# An antibody Fv against a rhodanese domain, edit by edit

A lone arginine stands out in this site, the only basic residue on a mostly helical surface where acidic side chains surround a small hydrophobic patch. The target is a rhodanese domain-containing protein from Pseudomonadota.

Target sequence: MITQIDIKDFTPSANKTIYDVRDEANYKAGHIEYAQNQPIETLDQALLDSTTGDVYVLCGGGTKAERACTLLNEIDPTRNIIHITGGTRGAKALGMPIISESDKS

Starting Fv: VH: EVQLVQSGAEVKKPGSSVKVSCKASGGTFRISRTSWVRQAPGQGLEWMGGILPIFDFANYAQKFQGRVTITADESTSTAYMELSSLRSEDTAVYYCARLDYRRHKKESWGQGTLVTVSS VL: NFMLTQPHSVSESPGKTVTISCTRSSGSITSRYVYWYQQRPGSAPTTVIYRGSDRPSGVPDRFSGSIDSSSNSASLTISGLKTEDEADYYCQSKENGSSYMVFGGGTKLTVL

The two are predicted to dock like this:
């Protein structure tokens, strides 16, 4: 099933499965904490089966993430797929921590 | 196991079009990307494009943009590739393939469709 | 846009090990997008490695894949070579965030 949470109500955590479905260039330029880069064309059953529990999905603004949630729900209708609405742009606007791979410490 | 079965060989004149079909068996056609790859005699594999049926979204290699149309029919689990304005250099074996992984199985390629373009 | 470069041919004796390289010209190679295909003469290709190192069911465990980020390359390794392994081998990858697929030029493996 697909459910939603607004980015303003979402707390990133290492215990959550969080997919950022943007391309690698956009992900490296800035992403929320604990998000894995899983571009939409890489989503498949083997990836989903490698995880347990809820799967959180975001992109830049929501359109790509909505499509990704549809695909994941078709792959496994019994998993709770959670669309993080507002996406990475919403996270930036809220001042949430943003990790940039170009600013490695 | 997914099987991809393609339509038979075709002989075409320059300037005409060819439409190759690729019928999938199995219950995952809607969510599986079908790619089209060709191989000219003695040459390597060349990606032409693909389609993801759930989104009805086709994409094409730049070389073929404007000459290739890729479609999907979910009711028959069949993908199609149509190549127009054929030239002799389009003589090749055309393959459909599922290039995304299917757990427990080899990735599936169709048997190939030879298209010969000659006067 | 990038290219994948493979050696044109490799050869080795039965029972030995061979490694076929696939070097990406620009941008970082990532295992997520790397596939290897085997094509015997007159036959359609079959997948022997997906996602850099995973084997489809039915592919012998003597086939293995790896990524070397320092050389920006993928490798297909075939141990315990058999005469039936004589084929053309193609690597394939894509640009991150792109729908464009790129094939390497192919490597003819001869088992002497």

Structures and outcomes here are computed, not measured, with each edit's effect inferred from how a model rates the predicted interface. Numbering is sequential along each chain. Antibody residues carry VH or VL, and unprefixed residues are the target's.

At the start, VH Phe55 lies against that arginine, Arg67, and against Ile40 and Leu71. VH Ile54 also meets Leu71, while VH Ile31 covers Leu71, Glu74 and Ile75. Salt bridges join VH Arg30 to Glu74 and VH Arg103 to Asp49. Each mutant is built on, and compared with, the best design so far, which we call the working design.

## 1. VH p.Asp100Glu

VH Asp100, in CDR-H3, has no lasting contact with the target. With glutamate there, the model finds the Fv far more likely to bind, and this becomes the working design.

VH Glu100 sits near Asp44, a pairing of like charges that hardly explains the gain. The benefit may be indirect, since VH Phe57 now meets Arg67 and VL Arg32 meets Leu47.

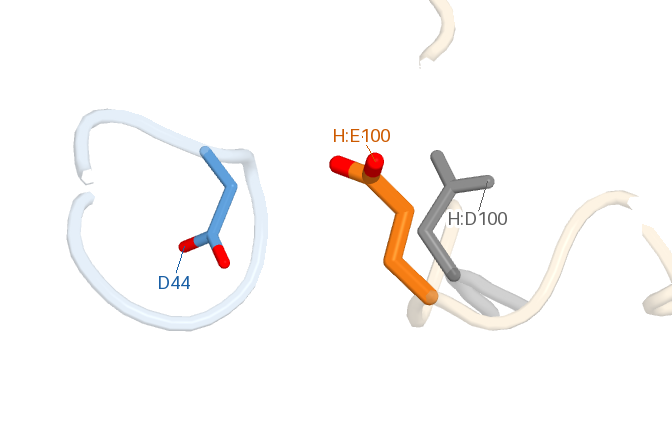
VH p.Asp100Glu beside Asp44, with the old binder laid onto the new pose (old side chain gray, new one orange, target blue). In every panel, a dashed line is a polar contact in that particular model; the description keeps to bonds found in a majority of the models.

## 2. VH p.Arg30Tyr and VH p.Arg103Ser

VH Arg30, in CDR-H1, pairs with Glu74, while VH Arg103, in CDR-H3, lies along Gln45 and bridges to Asp49 and Asp76. Replacing both makes predicted binding far less likely.

The model cannot place this mutant reliably. Lost charge pairing is a plausible cause, though the two edits cannot be separated here.

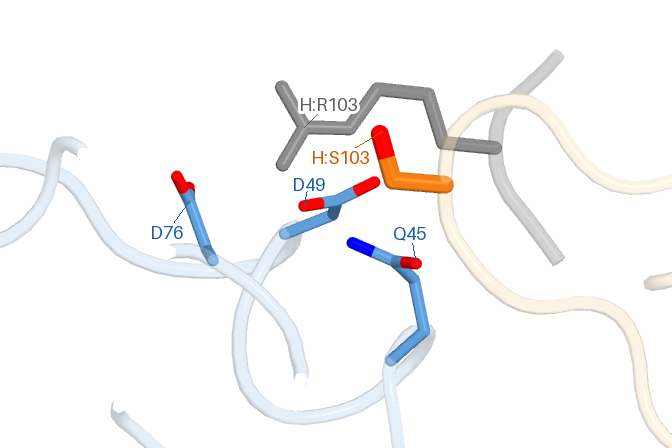
VH p.Arg103Ser with Gln45, Asp49 and Asp76, the mutant superposed on the earlier pose.

## 3. VH p.Ile54Asn and VH p.Phe57Val

In CDR-H2, VH Ile54 rests on Leu71 and VH Phe57 on Arg67. The double mutant is less likely to bind, by the model, and is set aside.

The pose shifts: VH Asn54 only grazes Leu71, VH Val57 meets Glu41, and VL Arg32 trades Leu47 for Ser50. A polar amide probably suits Leu71 poorly, but either edit could be responsible.

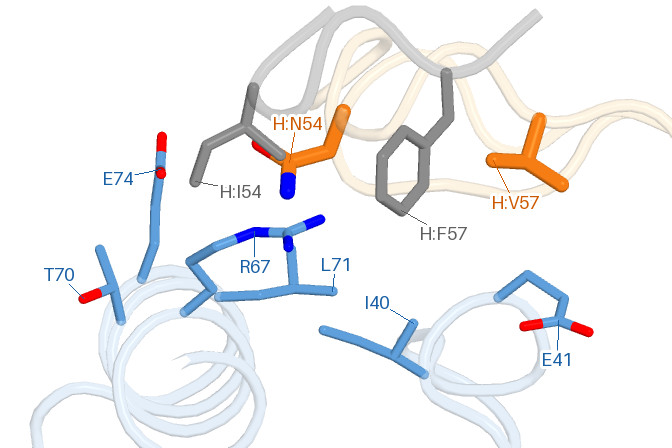
VH p.Ile54Asn and VH p.Phe57Val with Ile40, Glu41, Arg67 and Leu71.

## 4. VH p.Phe57Leu and VL p.Lys94Arg

VH Phe57 leans on Arg67, and VL Lys94, in CDR-L3, forms a salt bridge with Asp44. The model rates this mutant more likely to bind, so both edits enter the working design.

VH Leu57 merely brushes Glu41, VL Arg94 has no steady partner, and VL Arg32 leaves Leu47. However, VH Arg33 gains a hydrogen bond to the Ile40 backbone. That may be the benefit, though neither edit can claim it alone.

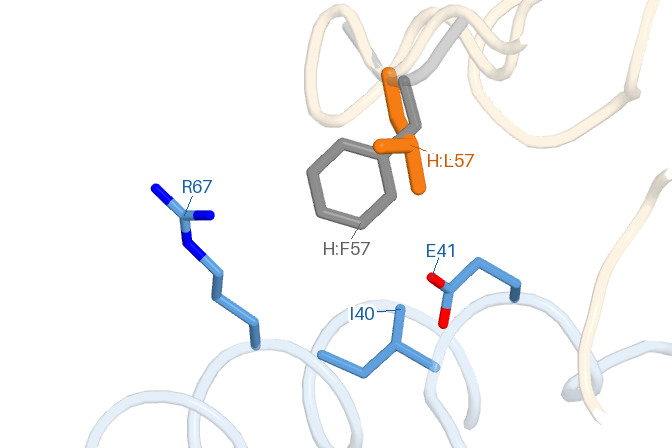
VH p.Phe57Leu with Ile40, Glu41 and Arg67.

## 5. VH p.Tyr101Leu

VH Tyr101, in CDR-H3, lies against Gln45 and Ala46. Leucine leaves the Fv far less likely to bind in the prediction.

No trustworthy pose emerges. Presumably a branched aliphatic group cannot replace the flat ring and its hydroxyl against this helix.

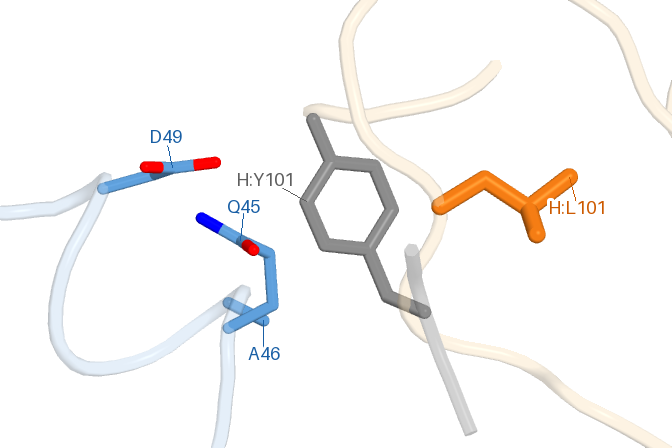
VH p.Tyr101Leu with Gln45, Ala46 and Asp49.

## 6. VH p.Arg103Ala and VL p.Gly97Ser

VH Arg103 bridges to Asp49 and Asp76 and holds Gln45 through packing and a backbone hydrogen bond. VL Gly97, in CDR-L3, skims Pro39, Glu41 and Thr42. By the model, this mutant is far less likely to bind.

VH Ala103 loses hold of the target, and VL Ser97 makes only glancing contacts. VH Tyr101 leaves Ala46, and VH Arg33 swaps the Ile40 backbone for Asp44. The missing arginine is the likelier cause, though it is not isolated.

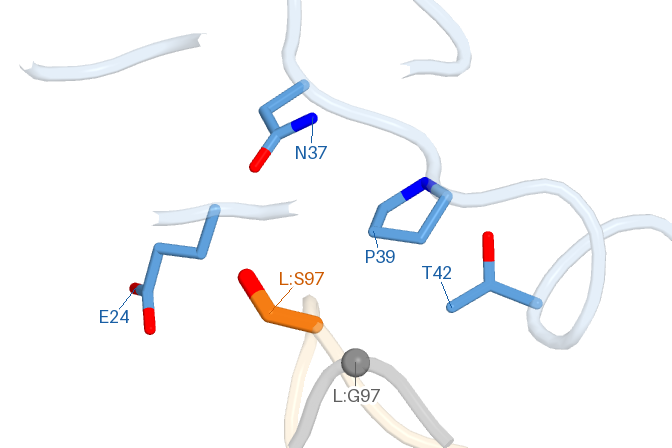
VL p.Gly97Ser with Glu24, Asn37, Pro39 and Thr42.

## 7. VH p.Tyr101Trp and VL p.Ser98Asn

VH Tyr101 covers Gln45 and Ala46, whereas VL Ser98 just reaches Glu41 and Thr42. The modelled likelihood of binding falls sharply.

The pose is too uncertain to read. Tryptophan may be too bulky for the tyrosine's place, although the VL edit could contribute.

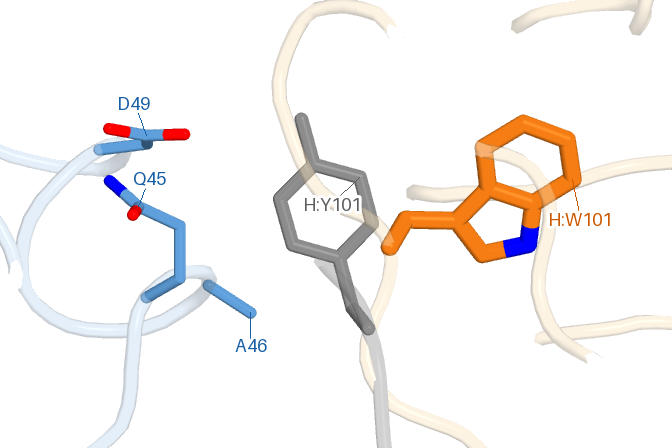
VH p.Tyr101Trp with Gln45, Ala46 and Asp49.

## 8. VH p.Arg30Ser and VH p.Tyr101Glu

These edits replace VH Arg30, the partner of Glu74, and VH Tyr101, the ring over Gln45 and Ala46. Binding comes out far less likely in the model.

Again there is no dependable pose. Removing a positive charge and adding a negative one probably sits badly with this acidic surface, quite apart from the lost ring.

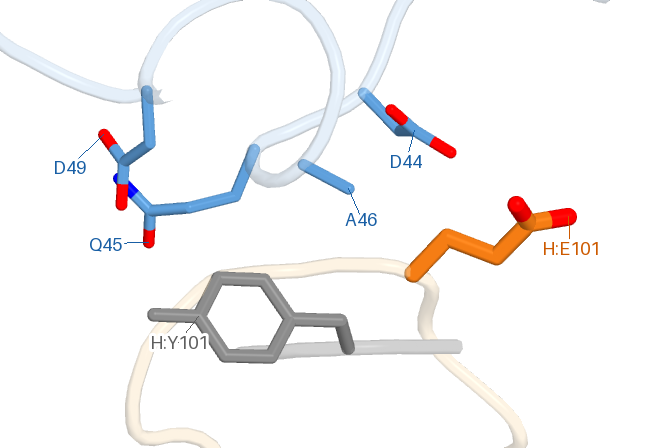
VH p.Tyr101Glu with Asp44, Gln45, Ala46 and Asp49, the mutant superposed on the earlier pose.

## 9. VL p.Gly97Arg

Lacking a side chain, VL Gly97 makes only faint contact with Pro39, Glu41 and Thr42. The arginine mutant is more likely to bind, by the model, and becomes the working design.

VL Arg97 stretches across Glu24, Asn37 and Pro39 and hydrogen-bonds to Asn37, while VH Leu57 settles against Glu41. A long, positive side chain seems to suit this spot, reaching polar and acidic groups that glycine cannot.

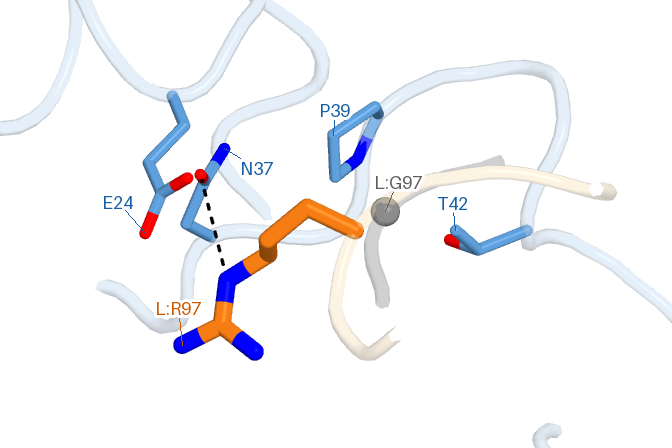
VL p.Gly97Arg with Glu24, Asn37, Pro39 and Thr42.

## 10. VL p.Arg97Asn

VL Arg97 spans Glu24, Asn37 and Pro39. Shortening it to asparagine lowers the predicted likelihood of binding, so arginine stays.

VL Asn97 keeps only Pro39, and VL Arg51 loses its contact with Ala46. VL Arg94 picks up Asp44 and the Thr42 backbone, apparently without making up for the lost reach.

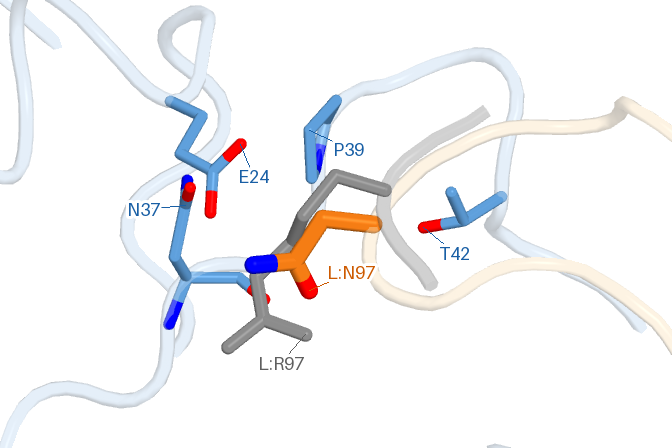
VL p.Arg97Asn with Glu24, Asn37, Pro39 and Thr42.

## 11. VL p.Asn96Pro

VL Asn96, in CDR-L3, only grazes Thr42. The model finds the proline mutant about as likely to bind, and the working design stands.

VL Pro96 grazes Thr42 too, while VL Arg94 gains Asp44 and VL Arg51 leaves Ala46. This peripheral position appears to tolerate a stiffer backbone.

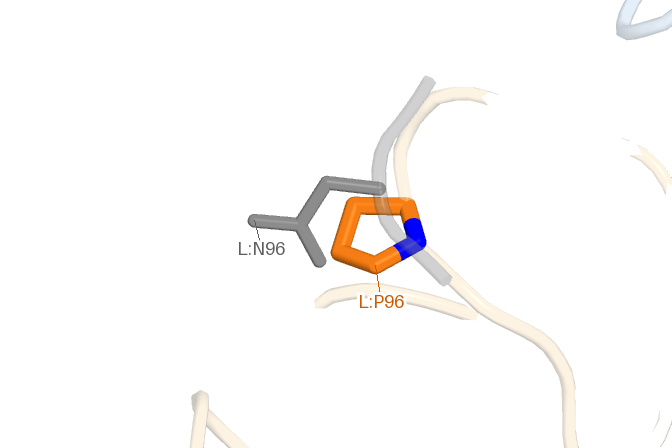
VL p.Asn96Pro, with no target residue near enough to draw.

## 12. VL p.Arg97Thr and VL p.Ser98Asp

VL Arg97 contacts Glu24, Asn37 and Pro39, and VL Ser98 brushes Glu41 and Thr42. Together the edits make binding less likely, by the model.

VL Thr97 retains Glu24 and Pro39 but not Asn37, and VL Asp98 stays marginal. VL Arg94 again finds Asp44 and the Thr42 backbone. Losing the Asn37 hydrogen bond would fit mutant 10, though an acid near Glu41 may also hurt.

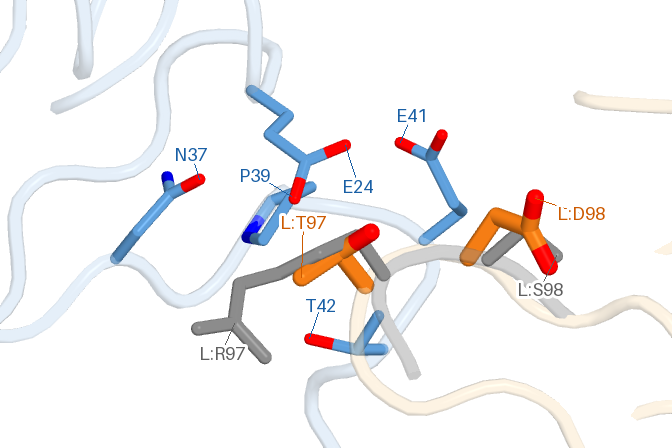
VL p.Arg97Thr and VL p.Ser98Asp with Glu24, Asn37, Pro39, Glu41 and Thr42.

## 13. VL p.Ser99Gly

VL Ser99, further along CDR-L3, sits against Glu41. Trimmed to glycine, it gives a mutant predicted to be far less likely to bind.

VL Gly99 scarcely reaches Thr42, VL Arg97 comes close to the like-charged Lys28, and VH Arg103 loses its hydrogen bond to Gln45. VL Arg51 moves from Ala46 to Asp49. Such scattered changes suggest that serine helps set the loop's shape.

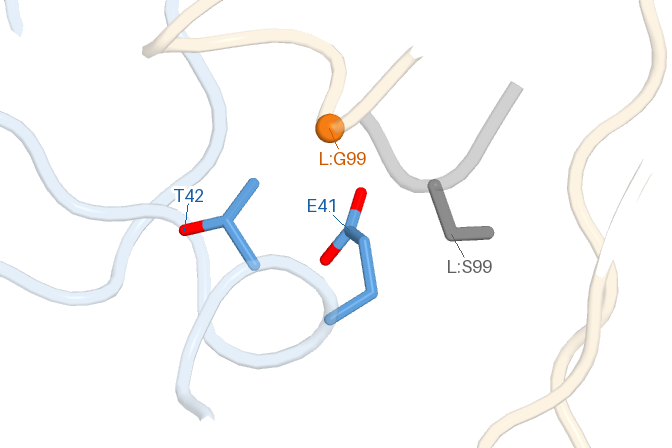
VL p.Ser99Gly with Glu41 and Thr42.

## 14. VH p.Arg33Tyr

VH Arg33, in CDR-H1, lies on Glu41 and hydrogen-bonds to the backbone of Ile40, Glu41 and Leu43. The model judges the tyrosine mutant less likely to bind.

VH Tyr33 finds no stable contact, and VH Leu57 slips off Glu41. A phenol probably cannot replace a guanidinium group as a donor to neighbouring backbone carbonyls.

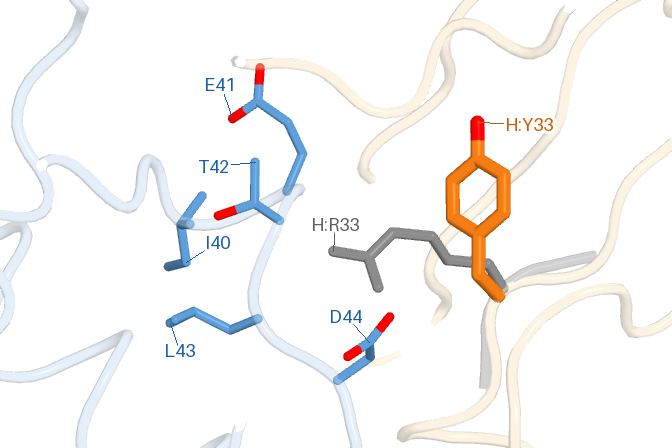
VH p.Arg33Tyr with Ile40, Glu41, Thr42, Leu43 and Asp44.

## 15. VH p.Arg30Tyr

VH Arg30, salt-bridged to Glu74, now changes on its own. Predicted binding becomes less likely.

VH Tyr30 has no steady partner. VH Ile31 loses Ile75 and VH Arg103 loses Asp76, although VH Ile54 gains Thr70 and VH Arg102 gains Ile75. The Glu74 bridge may help keep the heavy chain aligned along this helix.

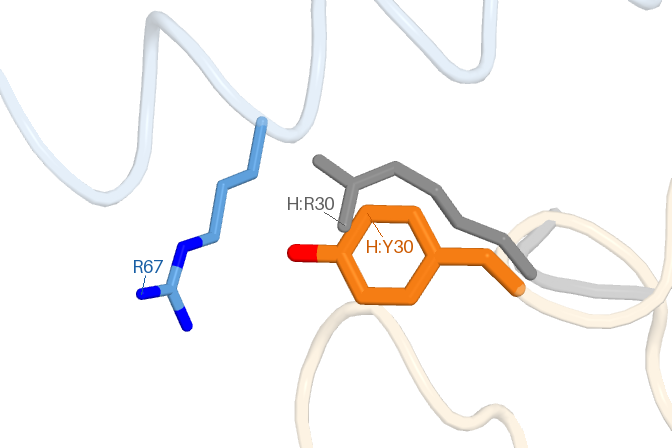
VH p.Arg30Tyr with Arg67, the old binder superposed on the new pose.

## 16. VH p.Glu100Tyr and VH p.Arg103Leu

VH Glu100 lightly touches Asp44, while VH Arg103 engages Gln45, Asp49 and Asp76. This pair of edits leaves the Fv far less likely to bind, by the model.

VH Tyr100 only skims Gln45, VH Leu103 holds nothing, and VL Arg97 comes off Pro39. Every mutant lacking VH Arg103 fares badly, which points to its salt bridges, but each also carries another edit.

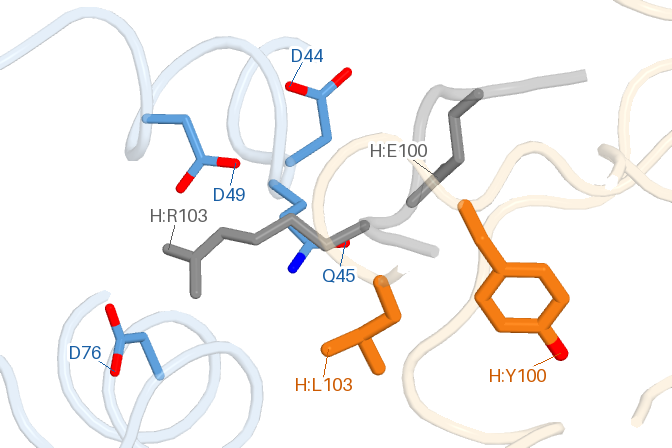
VH p.Arg103Leu and VH p.Glu100Tyr with Asp44, Gln45, Asp49 and Asp76.

## 17. VL p.Tyr33Ala

VL Tyr33, in CDR-L1, rests on Ala46. With alanine, the modelled likelihood of binding is essentially unchanged, and the working design keeps tyrosine.

The contact disappears and the others hold. It seems dispensable, perhaps because VH Tyr101 and VL Arg51 also cover Ala46.

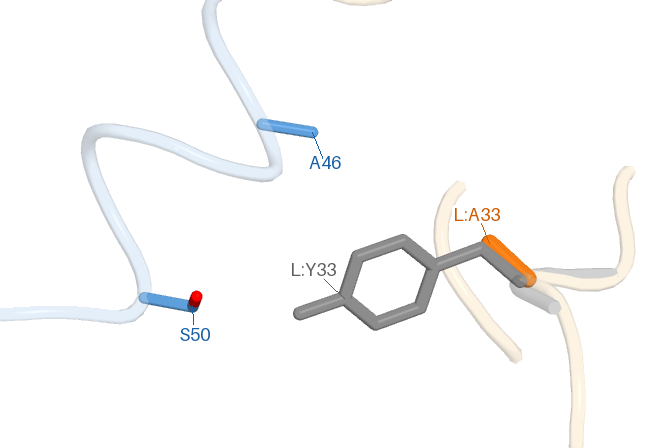
VL p.Tyr33Ala with Ala46 and Ser50.

## 18. VH p.Phe55Glu

VH Phe55, in CDR-H2, nestles among Ile40, Arg67 and Leu71. Glutamate makes binding far less likely in the model's view.

VH Glu55 still touches Ile40 and Leu71 and even forms a salt bridge with Arg67. Elsewhere, VH Arg33 loses the Leu43 backbone, and VH Arg103 loses its Asp49 bridge and Gln45 hydrogen bond. Stripping water from a carboxylate in this greasy patch probably costs more than the new ion pair returns.

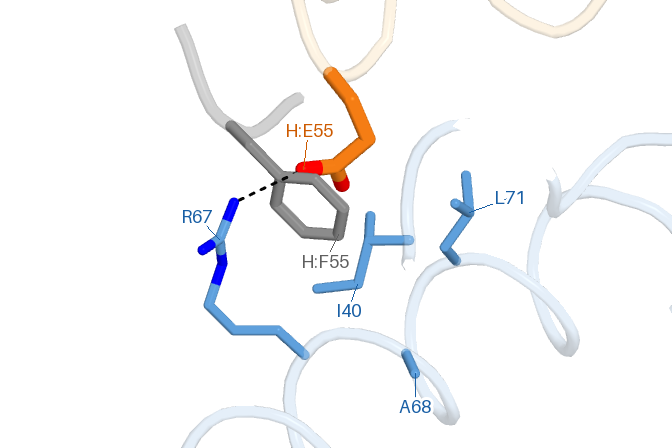
VH p.Phe55Glu with Ile40, Arg67, Ala68 and Leu71.

## What this target wants

The best of the series is mutant 9, which carries VH p.Phe57Leu, VH p.Asp100Glu, VL p.Lys94Arg and VL p.Gly97Arg. The model is confident of its interface and rates it far more likely to bind than the start.

Final Fv: VH: EVQLVQSGAEVKKPGSSVKVSCKASGGTFRISRTSWVRQAPGQGLEWMGGILPIFDLANYAQKFQGRVTITADESTSTAYMELSSLRSEDTAVYYCARLEYRRHKKESWGQGTLVTVSS VL: NFMLTQPHSVSESPGKTVTISCTRSSGSITSRYVYWYQQRPGSAPTTVIYRGSDRPSGVPDRFSGSIDSSSNSASLTISGLKTEDEADYYCQSRENRSSYMVFGGGTKLTVL

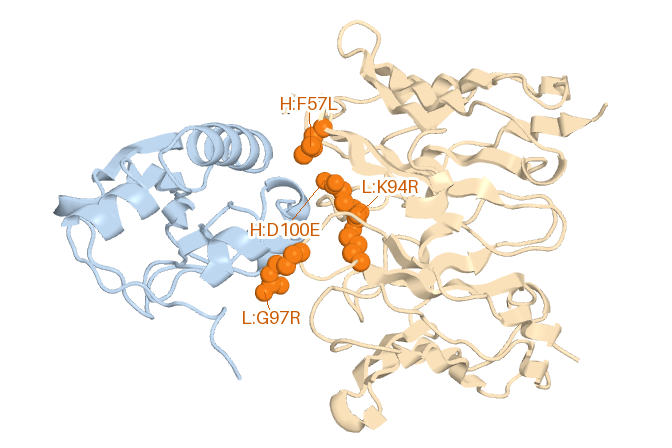
The whole final complex, target pale blue and binder pale orange, with side chains that differ from the start as orange spheres.

The predictions favor a hydrophobic contact flanked by arginines. VH Phe55, VH Ile54 and VH Ile31 cover the patch around Leu71, where even Arg67 is better served by a ring than by an acid. Over Gln45 and Ala46, VH Tyr101 is preferred to every replacement tried, though only leucine is tested alone.

Among the arginines, VH Arg30 pairs with Glu74, VH Arg33 holds the backbone between Ile40 and Leu43, and VL Arg97 reaches Glu24 and Asn37, each supported by a single edit. VH Arg103, bridging Asp49 and Asp76, looks important on the evidence of double mutants. The model also favors VL Ser99 against Glu41, and glutamate over aspartate at VH 100 for reasons the contacts leave unclear.

The predictions argue against charge in the hydrophobic patch, neutral replacements for those arginines, and glycine at VL 99. VL 33 and VL 96 each tolerate the edit tried, making them the likeliest places for variation.